Q: What surface of the target does the binder cover?

A: The target is deoxyuridine 5'-triphosphate nucleotidohydrolase from Bacillota. A helical minibinder covers a patch of largely hydrophobic strands, together with neighbouring loops and a short helix. The structures and outcomes here are computed predictions, not measurements.

Q: The target sequence is: MDRRRKSMLIKRFTETAVLPRRATEGSAGYDLSADLSQPEVIQPGESKLLPTGIGVALPPQTAGLVFGRSGLGARHGIVPANAVGVIDWDYRGEIKVPLRNQGSEPYTVQPGERIAQMLVVPVLTPELTITDDLGSSERGEKGFGSSGRN

The starting binder is: SLSEEEKEENREVMELVLRAMLEYIKDYYEVGKLSKKSKNYYDNMKKYFKKGDFDKAFEYFEKLFDSLKKDGMTLQVEVLSVLRVVFLQYKNR

Predicted starting complex, target first:
Amino acid sequence: MDRRRKSMLIKRFTETAVLPRRATEGSAGYDLSADLSQPEVIQPGESKLLPTGIGVALPPQTAGLVFGRSGLGARHGIVPANAVGVIDWDYRGEIKVPLRNQGSEPYTVQPGERIAQMLVVPVLTPELTITDDLGSSERGEKGFGSSGRN
Amino acid sequence: SLSEEEKEENREVMELVLRAMLEYIKDYYEVGKLSKKSKNYYDNMKKYFKKGDFDKAFEYFEKLFDSLKKDGMTLQVEVLSVLRVVFLQYKNR
Repeated sequence: MDRRRKSMLIKRFTETAVLPRRATEGSAGYDLSADLSQPEVIQPGESKLLPTGIGVALPPQTAGLVFGRSGLGARHGIVPANAVGVIDWDYRGEIKVPLRNQGSEPYTVQPGERIAQMLVVPVLTPELTITDDLGSSERGEKGFGSSGRN
Repeated sequence: SLSEEEKEENREVMELVLRAMLEYIKDYYEVGKLSKKSKNYYDNMKKYFKKGDFDKAFEYFEKLFDSLKKDGMTLQVEVLSVLRVVFLQYKNR
């Protein structure tokens, strides 16, 4: 974890915010926890935007992908309203997680409960060059001497 | 072309994305929501991932992905499609 890895600044917006962490060195993402003063009930069919109390400064040329926890989805029908949230590297506000209850029972989110995970991934942002011709070797299919258009 | 450092970084991202895919599906596997075919593809994906053969693991992910679509697991497919795009960016760089 030394100088060969980019670092990421983390800010707590509240004293109760739980810092993101990877559960193990092999974990794919950082756990995000609900920063609540009291339990929040999500009724069937309802969505709630849950605070995490955390902001981040992602490394340049990266994005934060925010997923639901699969256990909540698989066992309780609690899923992110947007499937995957995207945190831009210049965003400095609080990360919030929209959860929807697709199940048939109310679900209570407890203060400090892990409600999502964030994966930090590199992204490509190439400059766009306008052209009338995308070239001759695009492959929707492989073919020697193919005349395919894609 | 990519430096050796950039190639190693790409492999690290590929590993991280494959692990995220496996972890995301694991709970659905455990609660019995995967078809027998999807379970088989998941088991093989995990096997090759553990061997460090990320190309082969991804081949089984593609089979799993298609199987989940056929099983109507629409939300899970949407999540996995984002991870799939990220993986392909680094495999194809």

Each design is compared with the baseline, the best so far. Suppose I say that Val13→Tyr, Tyr28→Phe and Tyr90→Val together impair recognition of the target. True?

A: Not true; predicted recognition stays steady, so the baseline stands. In the binder's first helix, Tyr13 still meets target Pro122, and Phe28 lies against target Ser70, Gly73 and Ala74 without needing a hydroxyl. In the fourth helix, Val90 loses tyrosine's hydrogen bond to the backbone of target Pro122, at no evident net cost.

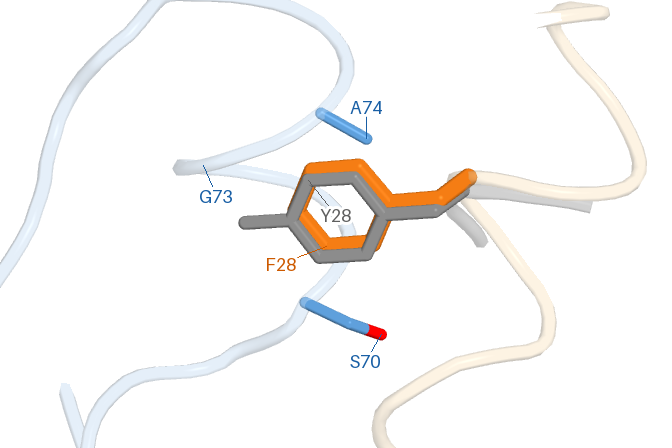
Tyr28→Phe beside target Ser70, Gly73 and Ala74, with the old side chain gray, the new one orange and target residues blue. Dashes in these pictures mark polar contacts in a single prediction; the text counts only contacts that most of the models share.

Q: Evaluate Glu23→Val with Asp27→Gly: better, worse or equivalent?

A: Equivalent in the prediction, and neither is kept. Binder position 23 retains its backbone hydrogen bond to target Ser70. Gly27 gives up aspartate's salt bridge to target Arg75 and its contacts with target Gly71, bonding to Ser70 through its backbone instead. The contacts don't explain why this costs so little.

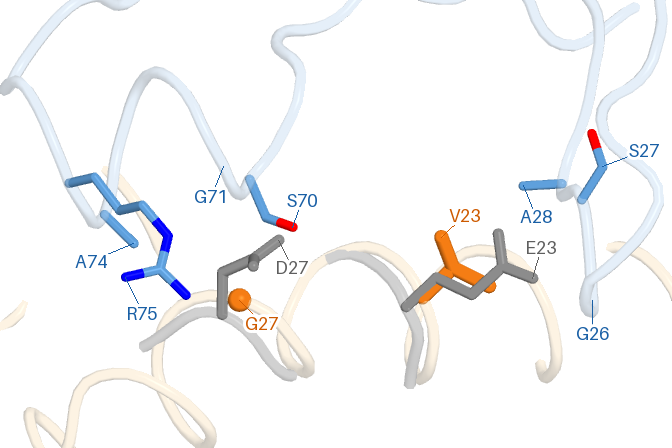
Asp27→Gly and Glu23→Val near target Ser27, Ser70, Gly71 and Arg75.

Q: How would binding shift with Lys7→Gln and Leu75→Asn?

A: It would probably strengthen, and both enter the baseline. Binder position 7 has no lasting target contact either way. In the fourth helix, Leu75 rests against target Val79 and Ala83, while Asn75 keeps only Val79. A polar residue may suit this spot, but neither replacement can be credited alone.

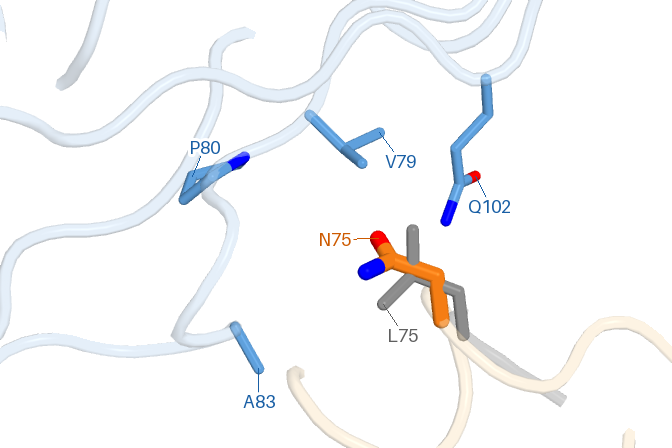
Leu75→Asn near target Val79, Pro80 and Ala83.

Q: How would Glu5→Asp, Leu16→Met and Tyr24→Phe change engagement with the target?

A: They strengthen predicted engagement, and all are carried forward. Where binder Leu16 meets only target Leu119, the longer, flexible methionine also reaches Ala28 and Val121. Binder Phe24 stays against target Phe67, and Asp5 just grazes target Met1. Fuller hydrophobic contact at position 16 is a plausible cause, though it isn't isolated.

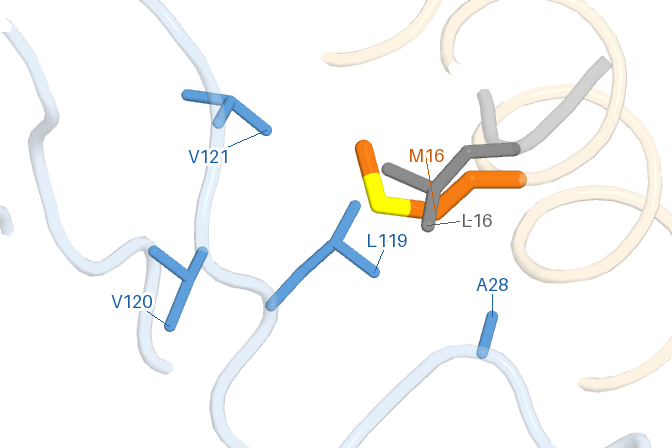
Leu16→Met among target Ala28, Leu119 and Val121.

Q: I'm worried Val31→Glu might wreck binding. Should I be?

A: No, it seems to leave predicted binding alone, and the baseline keeps valine. Glu31 preserves contact with target Ala74 and Arg75 and adds a salt bridge to that arginine. However, binder Glu30 loses its own bridge to Arg75, and binder Lys33 its hydrogen bond to target Ala74. The arginine appears simply to swap partners.

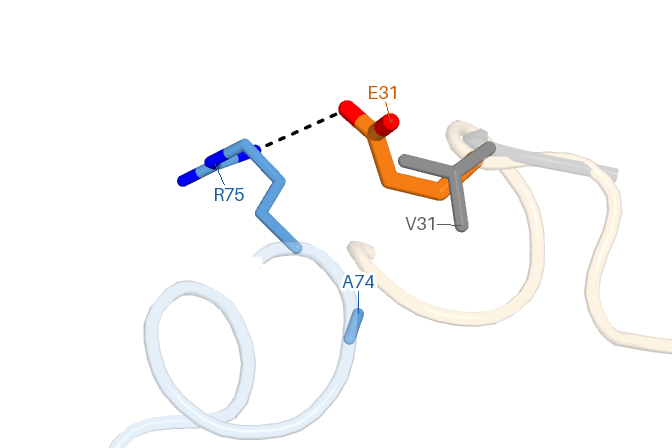
Val31→Glu beside target Ala74 and Arg75.

Q: Can Glu23→Trp with Val82→Leu be regarded as beneficial?

A: No, the pair is predicted to be strongly detrimental and is dropped. Binder Trp23 trades the backbone hydrogen bond to target Ser70 for contact with Phe67 and Gln117, while Leu82 adds target Leu65 to its contact with Val84. Binder Met16, Arg19 and Glu30 each lose an interaction, so the added bulk may unsettle the first helix.

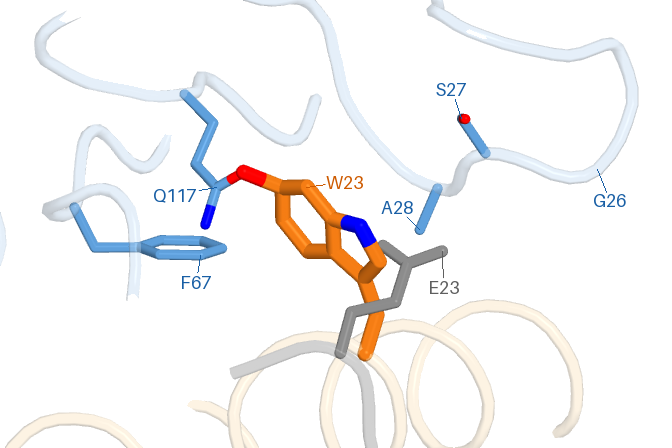
Glu23→Trp near target Ala28, Phe67 and Gln117.

Q: Met16→Ala, Arg19→Phe and Phe24→Asp would impair recognition. True?

A: True, predicted recognition is impaired, and the baseline is unchanged. Alanine is too short to reach target Leu119 and Val121. Phe19 loses arginine's hold on the target loop from Gly26 to Ala28, including a hydrogen bond to the Gly26 backbone. Asp24 leaves target Phe67, a poor partner for a charge. The binder shifts position, and the blame can't be divided.

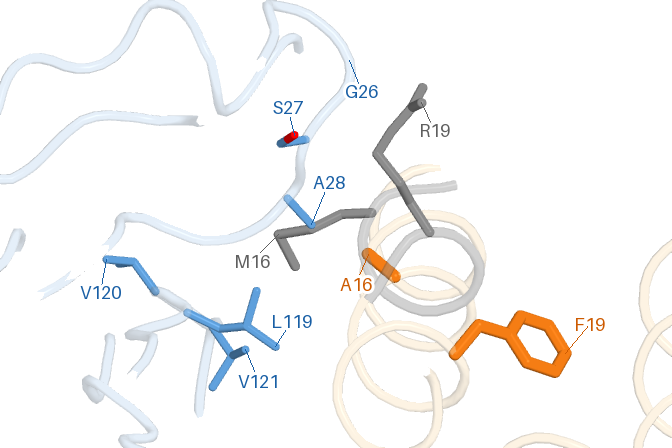
Met16→Ala and Arg19→Phe near target Gly26, Ser27, Ala28, Leu119 and Val121.

Q: Is Gln89→Met a better, worse or equivalent binder?

A: A worse binder by prediction, so glutamine stays. Gln89, in the fourth helix, only brushes target Pro122, and methionine finds no consistent partner. So small a contact change hardly explains the result.

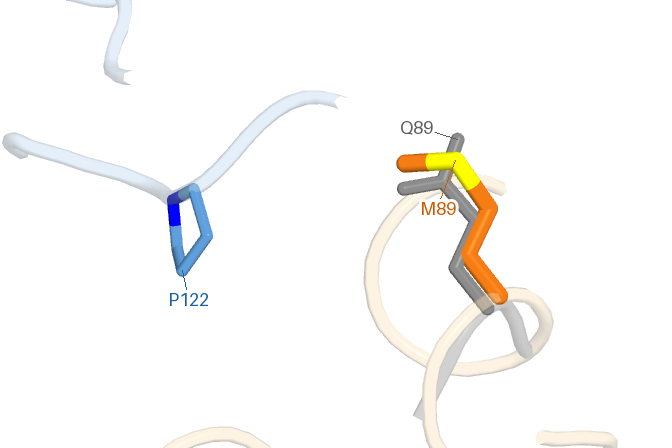
Gln89→Met near target Pro122.

Q: What happens to binding if the binder takes on Glu9→Tyr, Glu12→Asp and Tyr28→Arg?

A: It would likely weaken sharply, and none is kept. The binder can no longer be placed reliably, so its new contacts are unknown. In the baseline, Glu9 and Glu12 have no regular partner, whereas Tyr28 covers target Ser70, Gly73 and Ala74. Swapping that ring for a positive charge near target Arg75 is the natural suspect, but remains an inference.

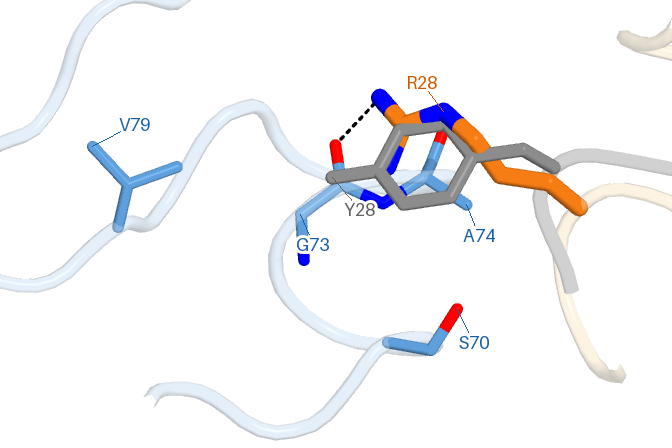
Tyr28→Arg near target Ser70, Gly73 and Ala74.

Q: What do Glu9→Leu and Leu83→Tyr do to engagement?

A: They weaken predicted engagement and are set aside. Leu9 gains contact with target Arg4. Binder Leu83 only skims target Leu65, Phe67 and Leu119, whereas tyrosine settles against Phe67. Meanwhile binder Phe24 loses Phe67, and Glu23 its bond to target Ser70. The new ring may displace a better partner.

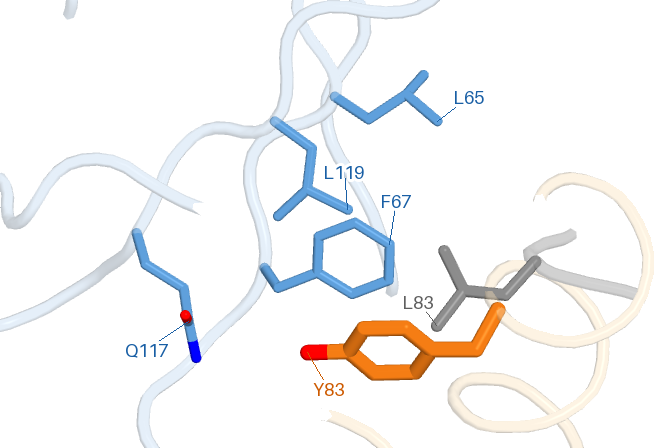
Leu83→Tyr near target Leu65, Phe67 and Leu119.

Q: Should I worry about Asp5→Asn, Val13→Leu and Val79→Ile?

A: Yes, binding is predicted to worsen, so the baseline holds. Asn5 loses a faint touch on target Met1, and Leu13 reaches target Arg3 as well as Pro122. Binder Val79 nestles among target Phe67, Ala83 and Val84, but the larger isoleucine retains only Phe67, which binder Phe24 again loses. Crowding there is possible, though the replacements aren't separated.

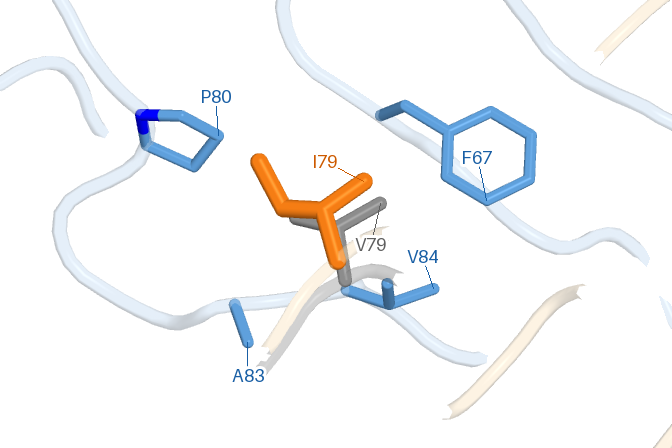
Val79→Ile beside target Phe67, Ala83 and Val84.

Q: Would Asp27→Trp benefit engagement?

A: No, it is predicted to be severely detrimental, and aspartate stays. Binder Asp27 hydrogen-bonds to target Ser70 and the Gly71 backbone, and pairs with target Arg75. With tryptophan, no dependable bound arrangement emerges. Since glycine is tolerated here alongside Val23, excess bulk is a likelier cause than lost charge.

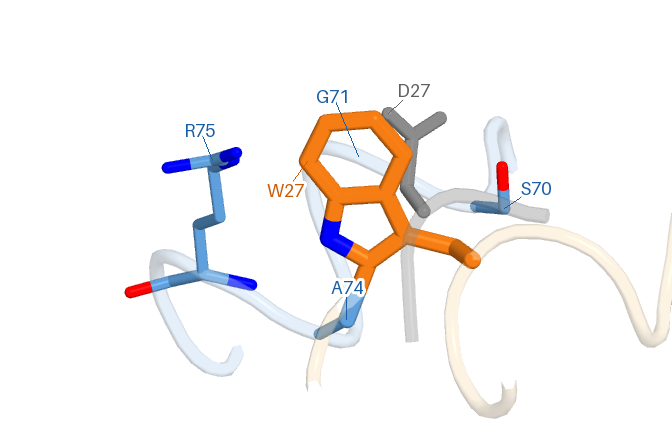
Asp27→Trp near target Ser70, Gly71 and Arg75.

Q: Ile25→Leu would impair recognition. True?

A: Not true; predicted recognition improves, and this becomes the baseline. Ile25 makes no sustained target contact, and leucine only grazes target Ser70. Nearby, the backbones of binder Phe24 and Asp27 gain hydrogen bonds to Ser70, while Tyr28 loses touch with it. Leucine favors helices more than isoleucine does and may seat this stretch better.

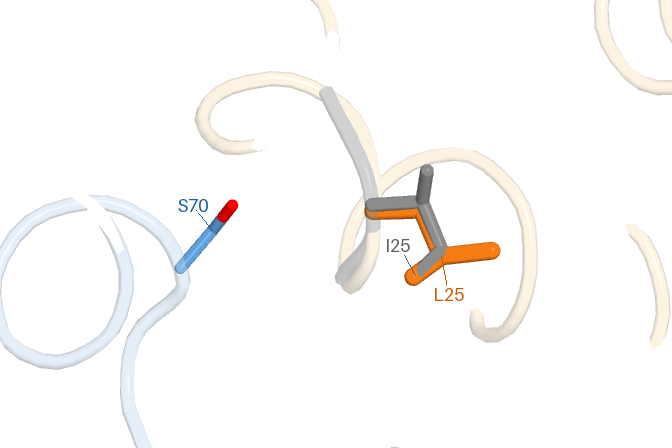
Ile25→Leu near target Ser70.

Q: How does Glu23→Lys compare: better, worse or equivalent?

A: It is a worse binder in the prediction and isn't adopted. In this baseline, Glu23 hydrogen-bonds to the backbone of target Ala28. Lys23 bonds to target Ser70 through its own backbone instead, while binder Phe24 and Asp27 lose their backbone bonds to that serine and Arg19 leaves Ala28. A long, positive side chain may disturb this network.

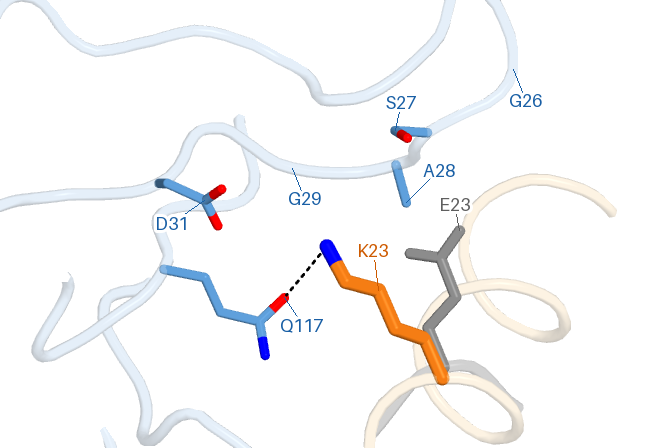
Glu23→Lys near target Gly26, Ser27, Ala28 and Gln117.

Q: How would binding shift with Tyr90→Leu?

A: It would probably strengthen, and leucine joins the baseline. Tyr90 rests on target Pro122, which leucine scarcely reaches, and binder Val31 loses contact with target Ala74. These changes don't explain the gain, though the earlier Val90 design also suggests the ring is dispensable.

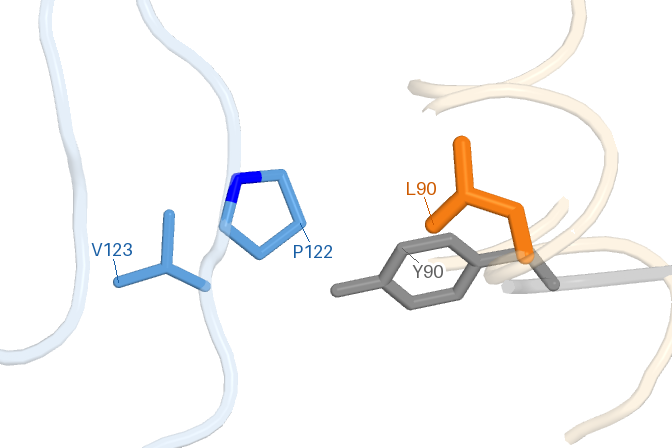
Tyr90→Leu beside target Pro122 and Val123.

Q: How would Glu23→Tyr change engagement?

A: It weakens predicted engagement, so glutamate remains. In the current baseline, the backbone of Glu23 hydrogen-bonds to target Ser70. Tyrosine loses that bond and leans on target Gln117, much as tryptophan does. A large ring seems to fit poorly here.

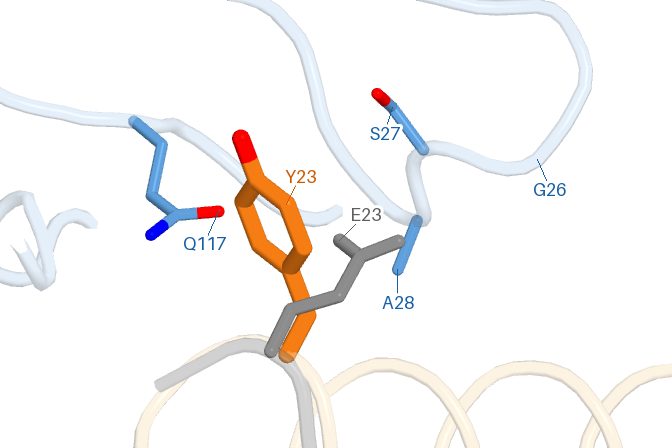
Glu23→Tyr near target Ser27, Ala28 and Gln117.

Q: Which design is best overall?

A: The one carrying Glu5→Asp, Lys7→Gln, Leu16→Met, Tyr24→Phe, Ile25→Leu, Leu75→Asn and Tyr90→Leu. It is predicted to bind far better than the start, with a confidently modelled interface.

Its sequence is: SLSEDEQEENREVMEMVLRAMLEFLKDYYEVGKLSKKSKNYYDNMKKYFKKGDFDKAFEYFEKLFDSLKKDGMTNQVEVLSVLRVVFLQLKNR

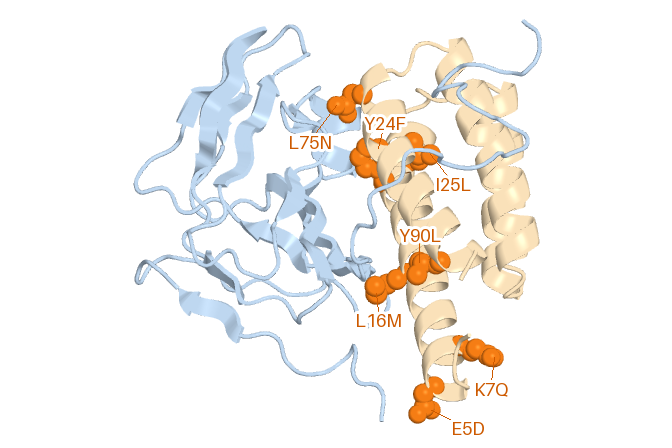
The final complex, with the target pale blue, the binder pale orange and side chains that differ from the start as orange spheres.

Q: What does this target want from a binder?

A: The predictions favor closely fitted hydrophobic side chains over its strands: binder Met16 and Ala20 on target Leu119, binder Phe24 and Val79 on target Phe67, and binder valines 13, 82 and 86 on target Pro122, Val84 and Val121 respectively.

Around that core, they favor binder Arg19 against the target's Gly26 loop, an aromatic ring at binder position 28 over target Gly73 and Ala74, and a first helix close enough to hydrogen-bond to target Ser70. Binder Asp27 and Glu30 complement target Arg75, though another acid at position 31 adds nothing. Leucine is preferred at binder positions 25 and 90 despite little direct contact.

The replacements to avoid in the binder are large rings at 23 and 27, lysine at 23 and methionine at 89. Less certainly, since they come in groups, the predictions also disfavor charge at 24 or 28, stripping Met16 and Arg19 of their contacts, and extra bulk at 79, 82 or 83.